# Tuning an antibody against a DUF370 protein

How can an antibody cover greasy side chains and a proline-bearing loop while also satisfying the charged and polar groups beside them? This site on a DUF370 domain-containing protein from Selenomonas poses that problem. All structures here are computed, as is every verdict on binding; nothing is measured.

Target: MFLHLGRNISVRIADVVSIHDIRLFTAPGAPGCDLLQRQRAAGSVIDAAREKQPKSLIITEKNIYLSAISPMTLMRRARQTYGTTD

Starting antibody Fv: VH: QVQLQQSGPRLVRPSQTLSLTCAISGDSVDNDDMIWSWIRQSPSRGLEWLGRTYYLSSWRNDYAVSVKSRITVNPDTSRNQFTLQLNSVTPEDTALYYCARELFDVLAAWWYFDYWGQGTLVTVSS VL: QSALTQPASVSGSPGQSITISCTGTSSDVGYLNWVSWYQQHPDKAPKVLLYEVNNRPSGVSSRFSGSKSGNTASLTISGLQAEDQADYHCSSVDSSHLWVFGGGTKLTVL

Computed backbone of the complex, before any changes:
Amino acid sequence: MFLHLGRNISVRIADVVSIHDIRLFTAPGAPGCDLLQRQRAAGSVIDAAREKQPKSLIITEKNIYLSAISPMTLMRRARQTYGTTD
Amino acid sequence: QVQLQQSGPRLVRPSQTLSLTCAISGDSVDNDDMIWSWIRQSPSRGLEWLGRTYYLSSWRNDYAVSVKSRITVNPDTSRNQFTLQLNSVTPEDTALYYCARELFDVLAAWWYFDYWGQGTLVTVSS
Amino acid sequence: QSALTQPASVSGSPGQSITISCTGTSSDVGYLNWVSWYQQHPDKAPKVLLYEVNNRPSGVSSRFSGSKSGNTASLTISGLQAEDQADYHCSSVDSSHLWVFGGGTKLTVL
């Protein structure tokens, strides 16, 4: 069971820890800004949005992913794919 | 081209309020990609960041701990400018004051000041 | 006292390399990699030379390079030229996302 993030990048839904609005990570004073900087510096950020403006940040056990797909859409698709009941 | 033009009085008496204005051309103060800062410089202390204002869904402010109880930085969207107010000044607030545009993008690895005003020397004395 | 420590002055001859240090704490220089350097000629506003330790904005000579180890960042100017005579300021963003500057270093080109 996979969640598509863009640019032919998909992750196993079971590996997804959380899905966030990227603005929680990119503004000055944002609570996740330091995490994103550390992970980018460590090479642990995979950009599935590239030329598009990223909207979502997806945390997995191994990497952080950036997606141009909204967090609401990704959450809805993850529920529909992973579980047949909400 | 972005330009920052400062104005305000050059002499302020102790215990009064220092007020400076930074007018912006070539950009908008409510541009939510940008941050607007005040920095001062003195021979004894070098450069010292004072505070900033920026728009992210609403107006936000962050202030240096050393001045937090006395400082206010305000945007003025109608005049495309932002202001510094520093209350209860002493001679130790004598400095060359700069406004600056603060560029931040964690993904591009940007965090620095790319455009600066011309500087306003403010003397605090009786 | 500024929060970051820089030497008050350094000097060098044309063609030499010089290094300016900037020492902070684990809460600023040692926290993340948000270190920047500014050049300031007399009667001018500062101008950014480096950001995120060693990144150069467009138009900055590759003679300017930076490094960081622990709580100390360094600016190196290679191939020293007369126009490099200026004040140099280091800066860091601390763990509370507030800016901290060094006291500045006057570079004299002999």

H: and L: mark the antibody's heavy and light chains, and unprefixed residues are the target's. Numbering runs sequentially along each chain, following no antibody scheme. Each round modifies the baseline, the best design so far, and is compared with it.

## Round 1: H:L107F + L:E52D

H:L107 in CDR-H3 rests against L36 and L66. L:E52 in CDR-L2 hydrogen-bonds to Q37 and forms a salt bridge with R40. Does this variant hold the target more tightly?

Prediction: Seemingly not; its grip loosens. No reliable pose emerges. Phenylalanine may be too bulky, or the shorter aspartate may reach its partners poorly.

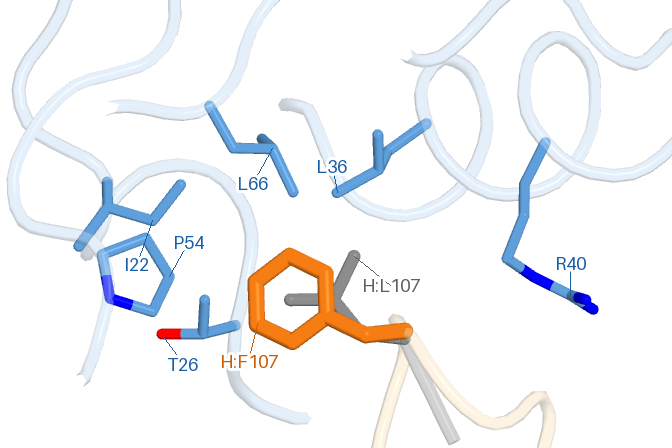
H:L107F near L36 and L66, with the old side chain gray, the new orange and target residues blue. Each close-up shows one of several predicted models, with close polar atoms joined by dashes; the text counts only contacts that most of the models share.

## Round 2: H:F104Y + L:L32Q

H:F104 in CDR-H3 covers T26, A27, P28 and C33, while L:L32 in CDR-L1 meets D34, Q37 and R38. Do these changes sacrifice binding strength?

Prediction: Yes, a great deal. The new contacts are uncertain, but both changes put polar groups where burial may be costly.

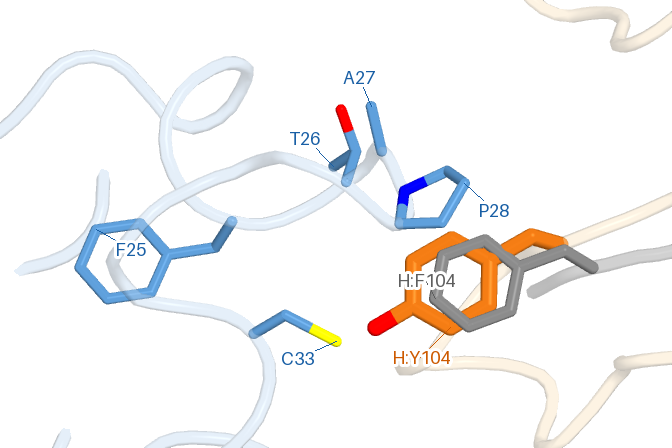
H:F104Y beside T26, P28 and C33.

## Round 3: H:L107D + H:W111Y

Within CDR-H3, H:L107 touches L36 and L66, and H:W111 touches P28. For binding, is this variant an upgrade or a downgrade?

Prediction: A large downgrade. Without a trustworthy pose, one can only suspect the charge beside two leucines, or the smaller ring at P28.

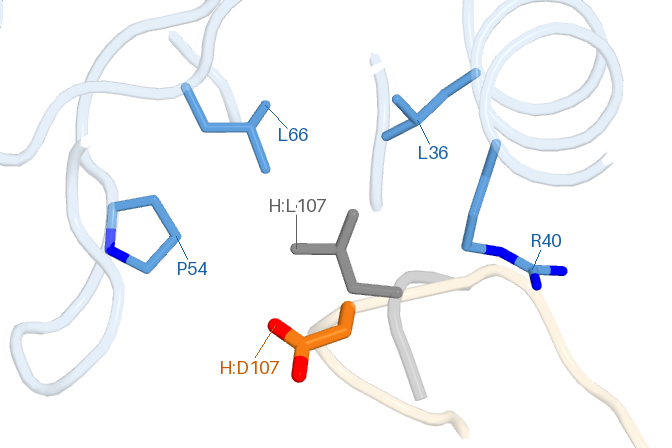
H:L107D laid onto the baseline pose, near L36, R40 and L66.

## Round 4: H:Y54F + H:L56V

In CDR-H2, H:Y54 hydrogen-bonds to the P28 backbone and H:L56 leans on A27. Does this pair weaken or strengthen the grip?

Prediction: It strengthens it, and becomes the baseline. H:F54 lies against P28, whose backbone now bonds to H:R60. H:V56 only grazes A27, and L:H97 loses its packing against D34. A plain ring may suit proline's nonpolar face while arginine takes over the hydrogen bond.

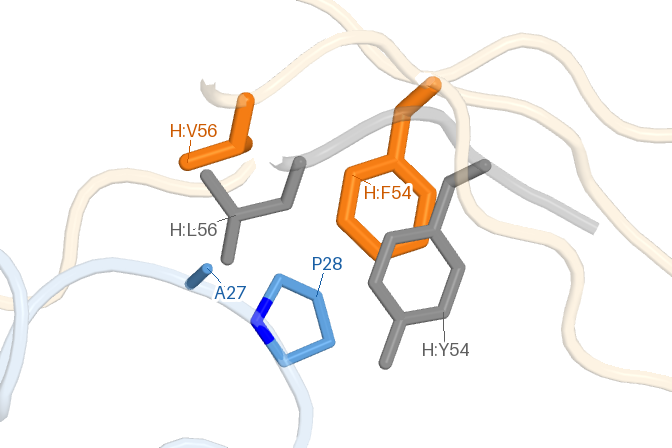
H:Y54F + H:L56V beside A27 and P28.

## Round 5: H:D32N + H:L107D

H:D32 in CDR-H1 has no lasting contact, while H:L107 meets L36 and L66. Does this variant hold on more tightly?

Prediction: Seemingly not; its grip loosens. H:N32 stays unengaged. H:D107 leaves both leucines for P54 and a backbone bond to R40, and the L:E52 salt bridge disappears. The new aspartate also approaches D47, so repulsion may compound the lost packing.

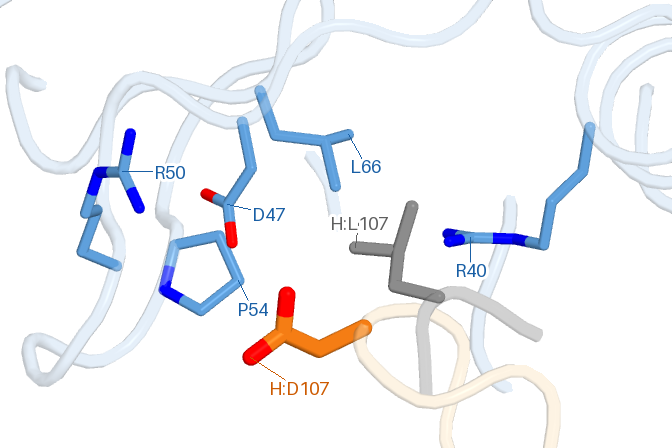
H:L107D near R40, D47 and P54, with the old binder laid onto the new pose.

## Round 6: H:I35M + L:W34L

H:I35 in CDR-H1 contacts P28, and L:W34 in CDR-L1 lies against Q37. Do these changes cost binding strength?

Prediction: Yes, strength is sacrificed. H:M35 keeps P28, but L:L34 hardly reaches Q37. Among other shifts, H:R52 and H:R60 release P28 while H:V56 gains it. Losing tryptophan's broad face is a plausible cause.

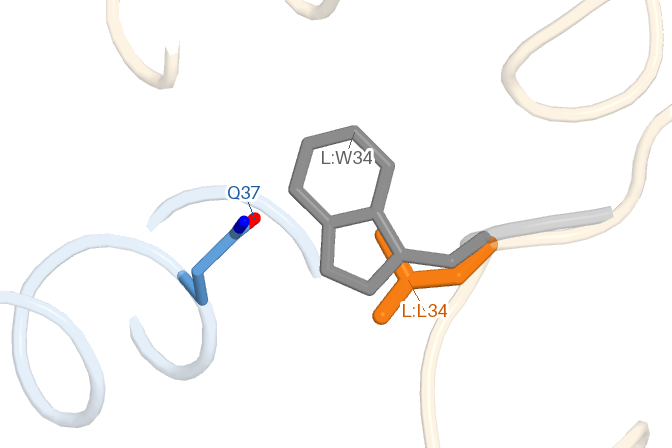
L:W34L beside Q37, with the old binder laid onto the new pose.

## Round 7: H:D32H + H:V106I

H:D32 has no steady partner. H:V106 in CDR-H3 touches L36 and Q37, and its backbone bonds to R40. Is this variant a binding upgrade or downgrade?

Prediction: An upgrade, and both changes carry forward. H:I106 keeps those contacts and adds T26 and C33, while H:H32 remains unengaged. Isoleucine's extra carbon probably fills spare room, though neither change is tested alone.

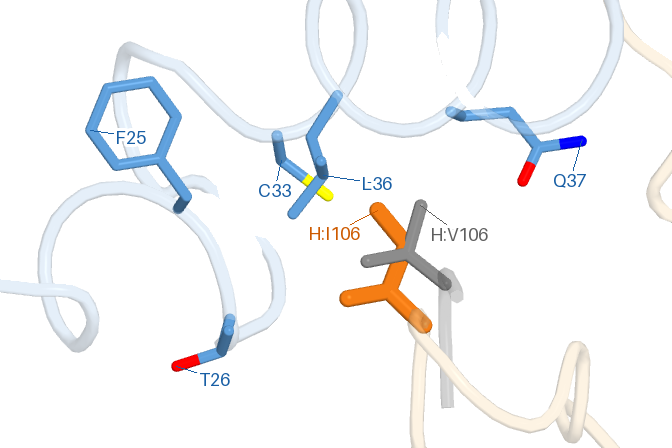
H:V106I among T26, C33, L36 and Q37.

## Round 8: H:L107F + L:L32E

H:L107 sits against L36 and L66, and L:L32 against D34, Q37 and R38. Do these changes weaken or strengthen the grip?

Prediction: They weaken it. H:F107 adds I22 and T26. L:E32 keeps Q37 and forms a salt bridge with R38 but leaves D34, and H:R60 loses its P28 bond. These mixed contacts do not clearly explain the decline.

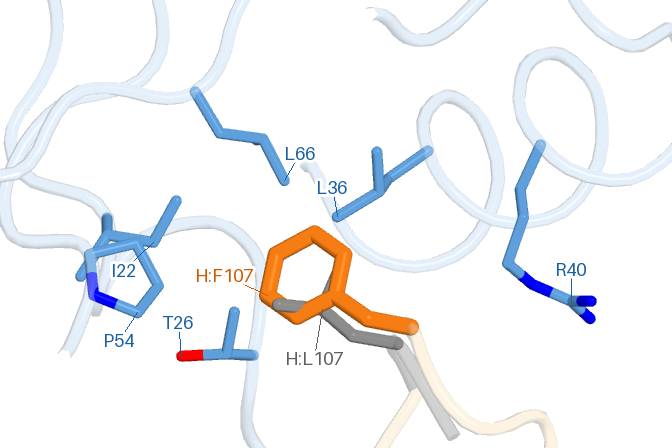
H:L107F among I22, T26, L36 and L66.

## Round 9: H:I106T + H:L107K + L:H97P

H:I106 and H:L107 together cover T26, C33, L36, Q37 and L66. L:H97 in CDR-L3 touches C33 and hydrogen-bonds to D34 and the G29 backbone. Does this variant hold the target more tightly?

Prediction: Seemingly not; its grip loosens sharply. The model finds no dependable pose. Proline cannot supply histidine's hydrogen bonds, and threonine and lysine probably suit the greasy patch poorly.

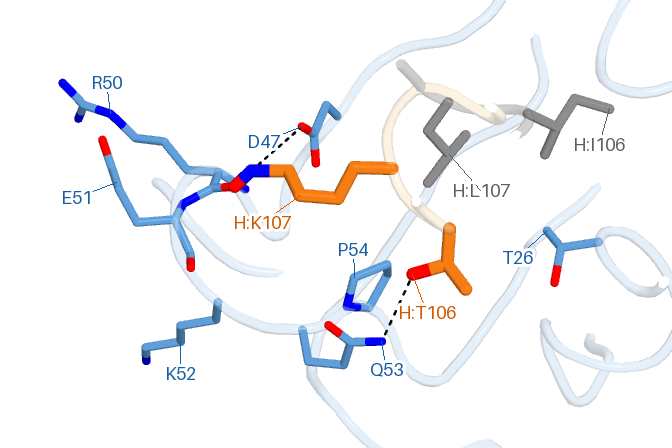
H:I106T + H:L107K near T26, D47 and P54.

## Round 10: H:L107V + H:A109S + L:L32Y

H:L107 meets L36 and L66, H:A109 in the same loop grazes R40, and L:L32 meets D34, Q37 and R38. Does this trio sacrifice binding strength?

Prediction: No, strength is roughly preserved, and the baseline stays. H:V107 touches P54 and L66, with a backbone bond to R40. H:S109 skims Q37 and R40, and L:Y32 bonds to D34 but leaves R38. New CDR-H1 bonds to R23 may offset losses at P28 and C33.

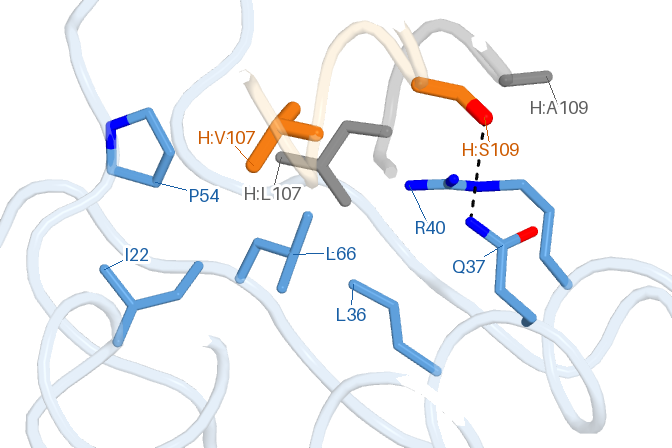
H:L107V + H:A109S near Q37, R40, P54 and L66.

## Round 11: H:F54Y + L:L32Q

H:F54 rests on P28, and L:L32 spans D34, Q37 and R38. For binding, is this an upgrade or a downgrade?

Prediction: A downgrade. H:Y54 still meets P28, but the H:R60 bond is lost. L:Q32 keeps Q37 and bonds to the D34 backbone, leaving R38. The restored hydroxyl may displace H:R60, consistent with round 4, although glutamine could also contribute.

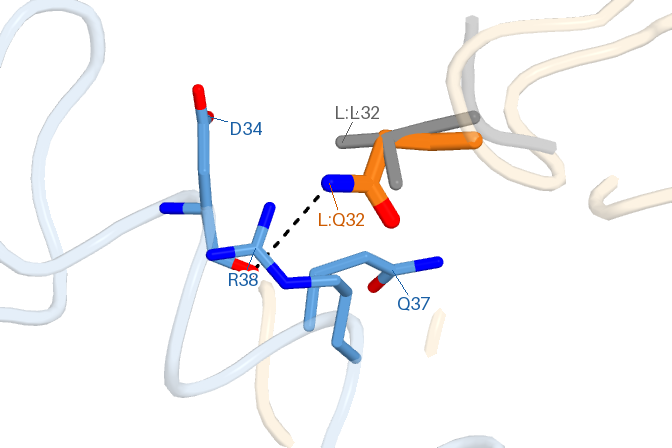
L:L32Q beside D34, Q37 and R38.

## Round 12: H:H32D + H:W110S + L:V93Y

H:H32, H:W110 in CDR-H3 and L:V93 in CDR-L3 all lack stable target contacts. Does changing them weaken or strengthen the grip?

Prediction: It strengthens it, and all three changes enter the baseline. H:D32 forms a salt bridge with R23, H:S110 stays unengaged and L:Y93 brushes P28. CDR-H3 resettles: H:F104 trades A27, P28 and C33 for L36, while H:I106 gains I22 and P54. The starting design has H:D32 without that bridge, so the other changes may help by repositioning the loops.

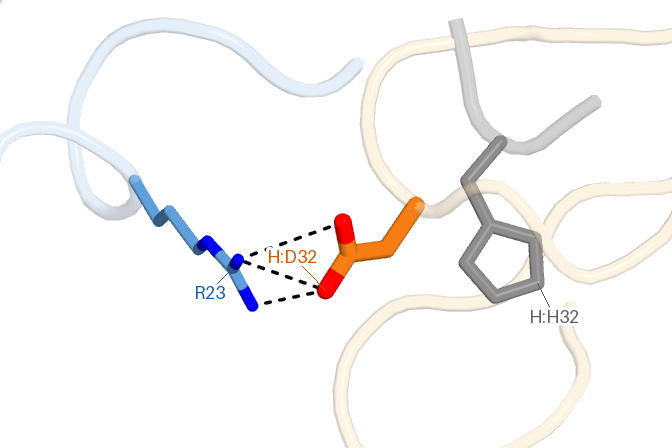
H:H32D beside R23.

## Round 13: H:I35M + H:I106R

H:I35 touches P28, and H:I106 now nestles among I22, L36, P54 and L66. Does this variant hold on more tightly?

Prediction: Seemingly not; its grip is far looser. H:M35 retains P28. H:R106 keeps I22 and P54 and bonds to the P54 backbone, but abandons L36 and L66 and approaches R23. Lost hydrophobic packing and repulsion between arginines are likely penalties.

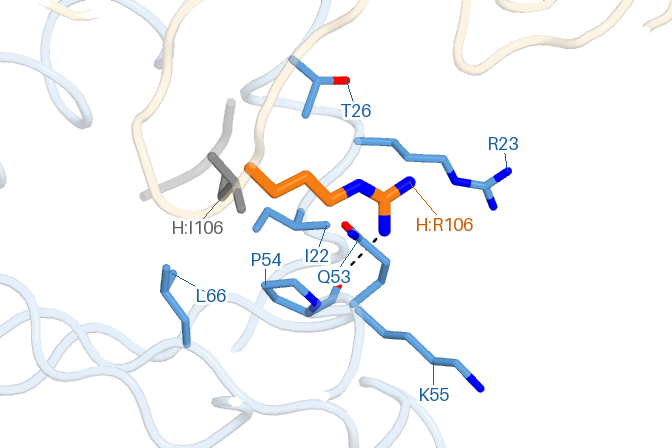
H:I106R among I22, R23, P54 and L66.

## Round 14: H:F54Y + H:A108L

H:F54 contacts P28, and the backbone of H:A108 in CDR-H3 bonds to Q37. Does this pair sacrifice binding strength?

Prediction: Yes, strength drops. Both contacts survive, but H:I106 loses L66, H:L107 its bond to R40, and H:A109 its packing against R40. The larger leucine may nudge the loop aside, though tyrosine also accompanies the decline in round 11.

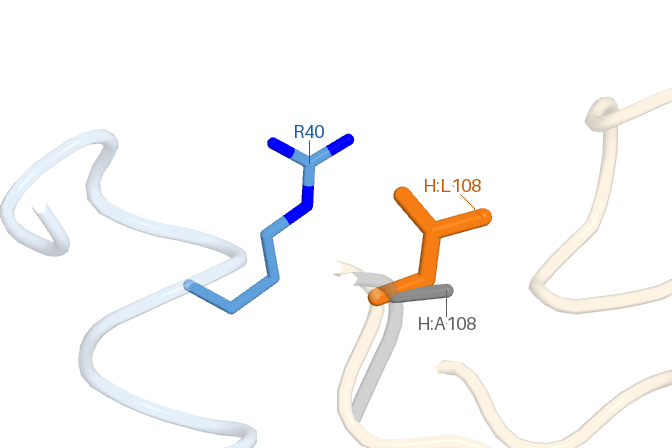
H:A108L beside R40.

## Round 15: H:R52Y + H:F54L + H:F104H

H:R52 and H:F54 in CDR-H2 both press on P28, while H:F104 meets T26 and L36. Is this variant a binding upgrade or downgrade?

Prediction: A steep downgrade. Its pose is unresolved. Reshaping the surface around P28 may hurt, as may placing a smaller, polar ring by L36.

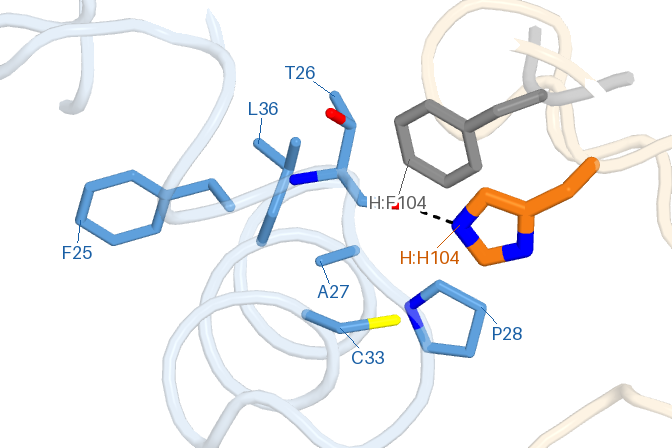
H:F104H near T26, P28 and L36.

## Round 16: H:D33Q + H:F54I

H:D33 in CDR-H1 just reaches Q53, and H:F54 lies on P28. Do these changes weaken or strengthen the grip?

Prediction: They weaken it greatly. H:Q33 hydrogen-bonds to Q53, and H:I54 still touches P28. However, H:F104 leaves L36, and H:A108 and H:A109 lose their backbone bonds to Q37, though L:N33 gains one. A branched side chain may replace the flat ring poorly, or the new Q53 contact may shift the binder.

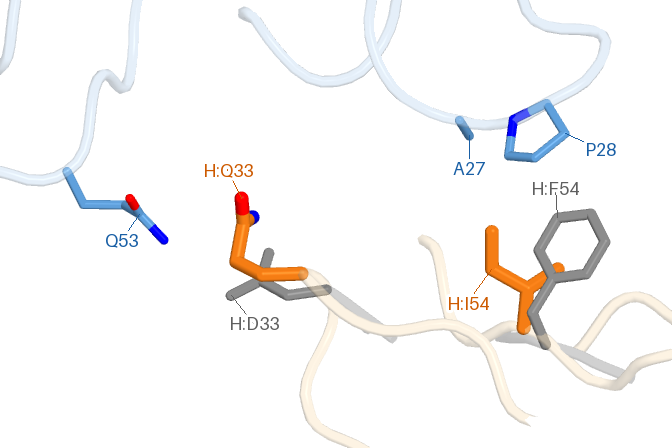
H:D33Q + H:F54I with A27, P28 and Q53.

## Round 17: H:R52S + L:E52L

H:R52 touches P28, while L:E52 lies against R40 in a salt bridge. Does this variant hold the target more tightly?

Prediction: Seemingly not; its grip loosens severely. H:S52 loses steady contact, L:L52 merely skims Q37 and R40, and the H:A108 and H:A109 bonds to Q37 vanish. Serine seems too short for P28, and leucine cannot balance the charge of R40.

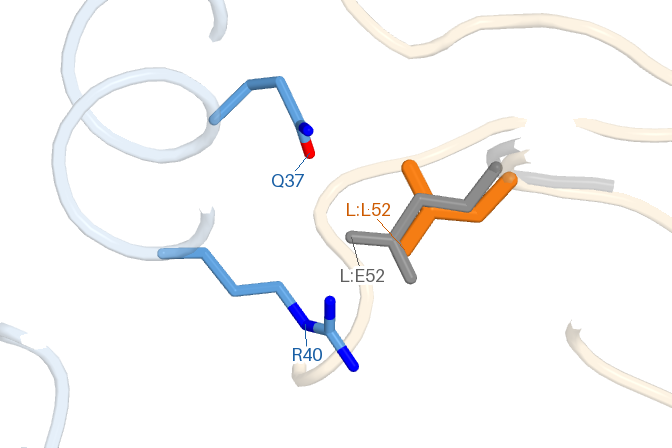
L:E52L beside Q37 and R40.

## Round 18: H:I106Q + H:A108Y + H:W111G

H:I106 contacts I22, L36, P54 and L66, the H:A108 backbone bonds to Q37, and H:W111 covers A27, P28 and C33. Do these changes sacrifice binding strength?

Prediction: Yes, heavily. H:Q106 bonds to T26 and Q53 but packs only against P54. H:Y108 trades Q37 for R40, and H:G111 has no lasting contact. The new hydrogen bonds apparently cannot repay the lost nonpolar surface.

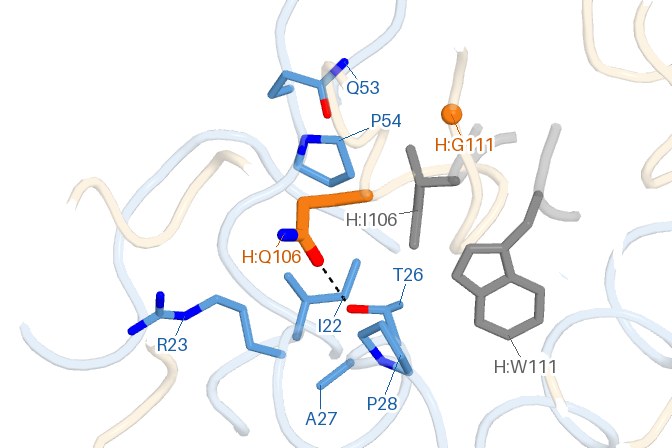
H:I106Q + H:W111G near T26, P28, Q53 and P54.

## What this target wants

The best design comes from round 12 and is predicted to bind far better than the start. It carries H:Y54F + H:L56V + H:V106I + H:W110S + L:V93Y, with H:D32 restored.

Final design: VH: QVQLQQSGPRLVRPSQTLSLTCAISGDSVDNDDMIWSWIRQSPSRGLEWLGRTFYVSSWRNDYAVSVKSRITVNPDTSRNQFTLQLNSVTPEDTALYYCARELFDILAASWYFDYWGQGTLVTVSS VL: QSALTQPASVSGSPGQSITISCTGTSSDVGYLNWVSWYQQHPDKAPKVLLYEVNNRPSGVSSRFSGSKSGNTASLTISGLQAEDQADYHCSSYDSSHLWVFGGGTKLTVL

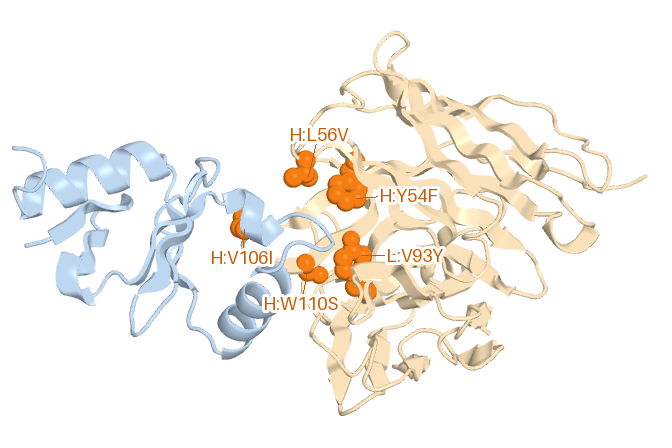
The final complex, with the target pale blue, the binder pale orange and side chains that differ from the start as orange spheres.

The final interface is modelled with confidence, but changes always come in groups, so preferences at single positions are inferences.

Around P28, the predictions favor broad packing surfaces: the rings of H:F54 and H:W111, supported by H:I35 and H:R52, with H:R60 bonding to the backbone. For the patch of I22, L36, P54 and L66, they favor aliphatic H:I106, with nonpolar H:F104 alongside. Leucine suits H:107, where valine appears tolerable.

At the polar rim, they favor complementary partners: acidic H:D32 and L:E52 facing R23 and R40, hydrogen bonds from L:Y31 and L:H97 to D34, and small H:A108 and H:A109 offering their backbones to Q37. That helix also seems to suit the broad L:W34, and leucine or tyrosine at L:32.

The predictions disfavor variants with charged or polar side chains at H:104, H:106 or H:107, extra bulk at H:107 or H:108, glutamine or glutamate at L:32, or replacements for H:F54, H:W111 or L:E52. Above all, they favor keeping the nonpolar packing over trading it for new hydrogen bonds.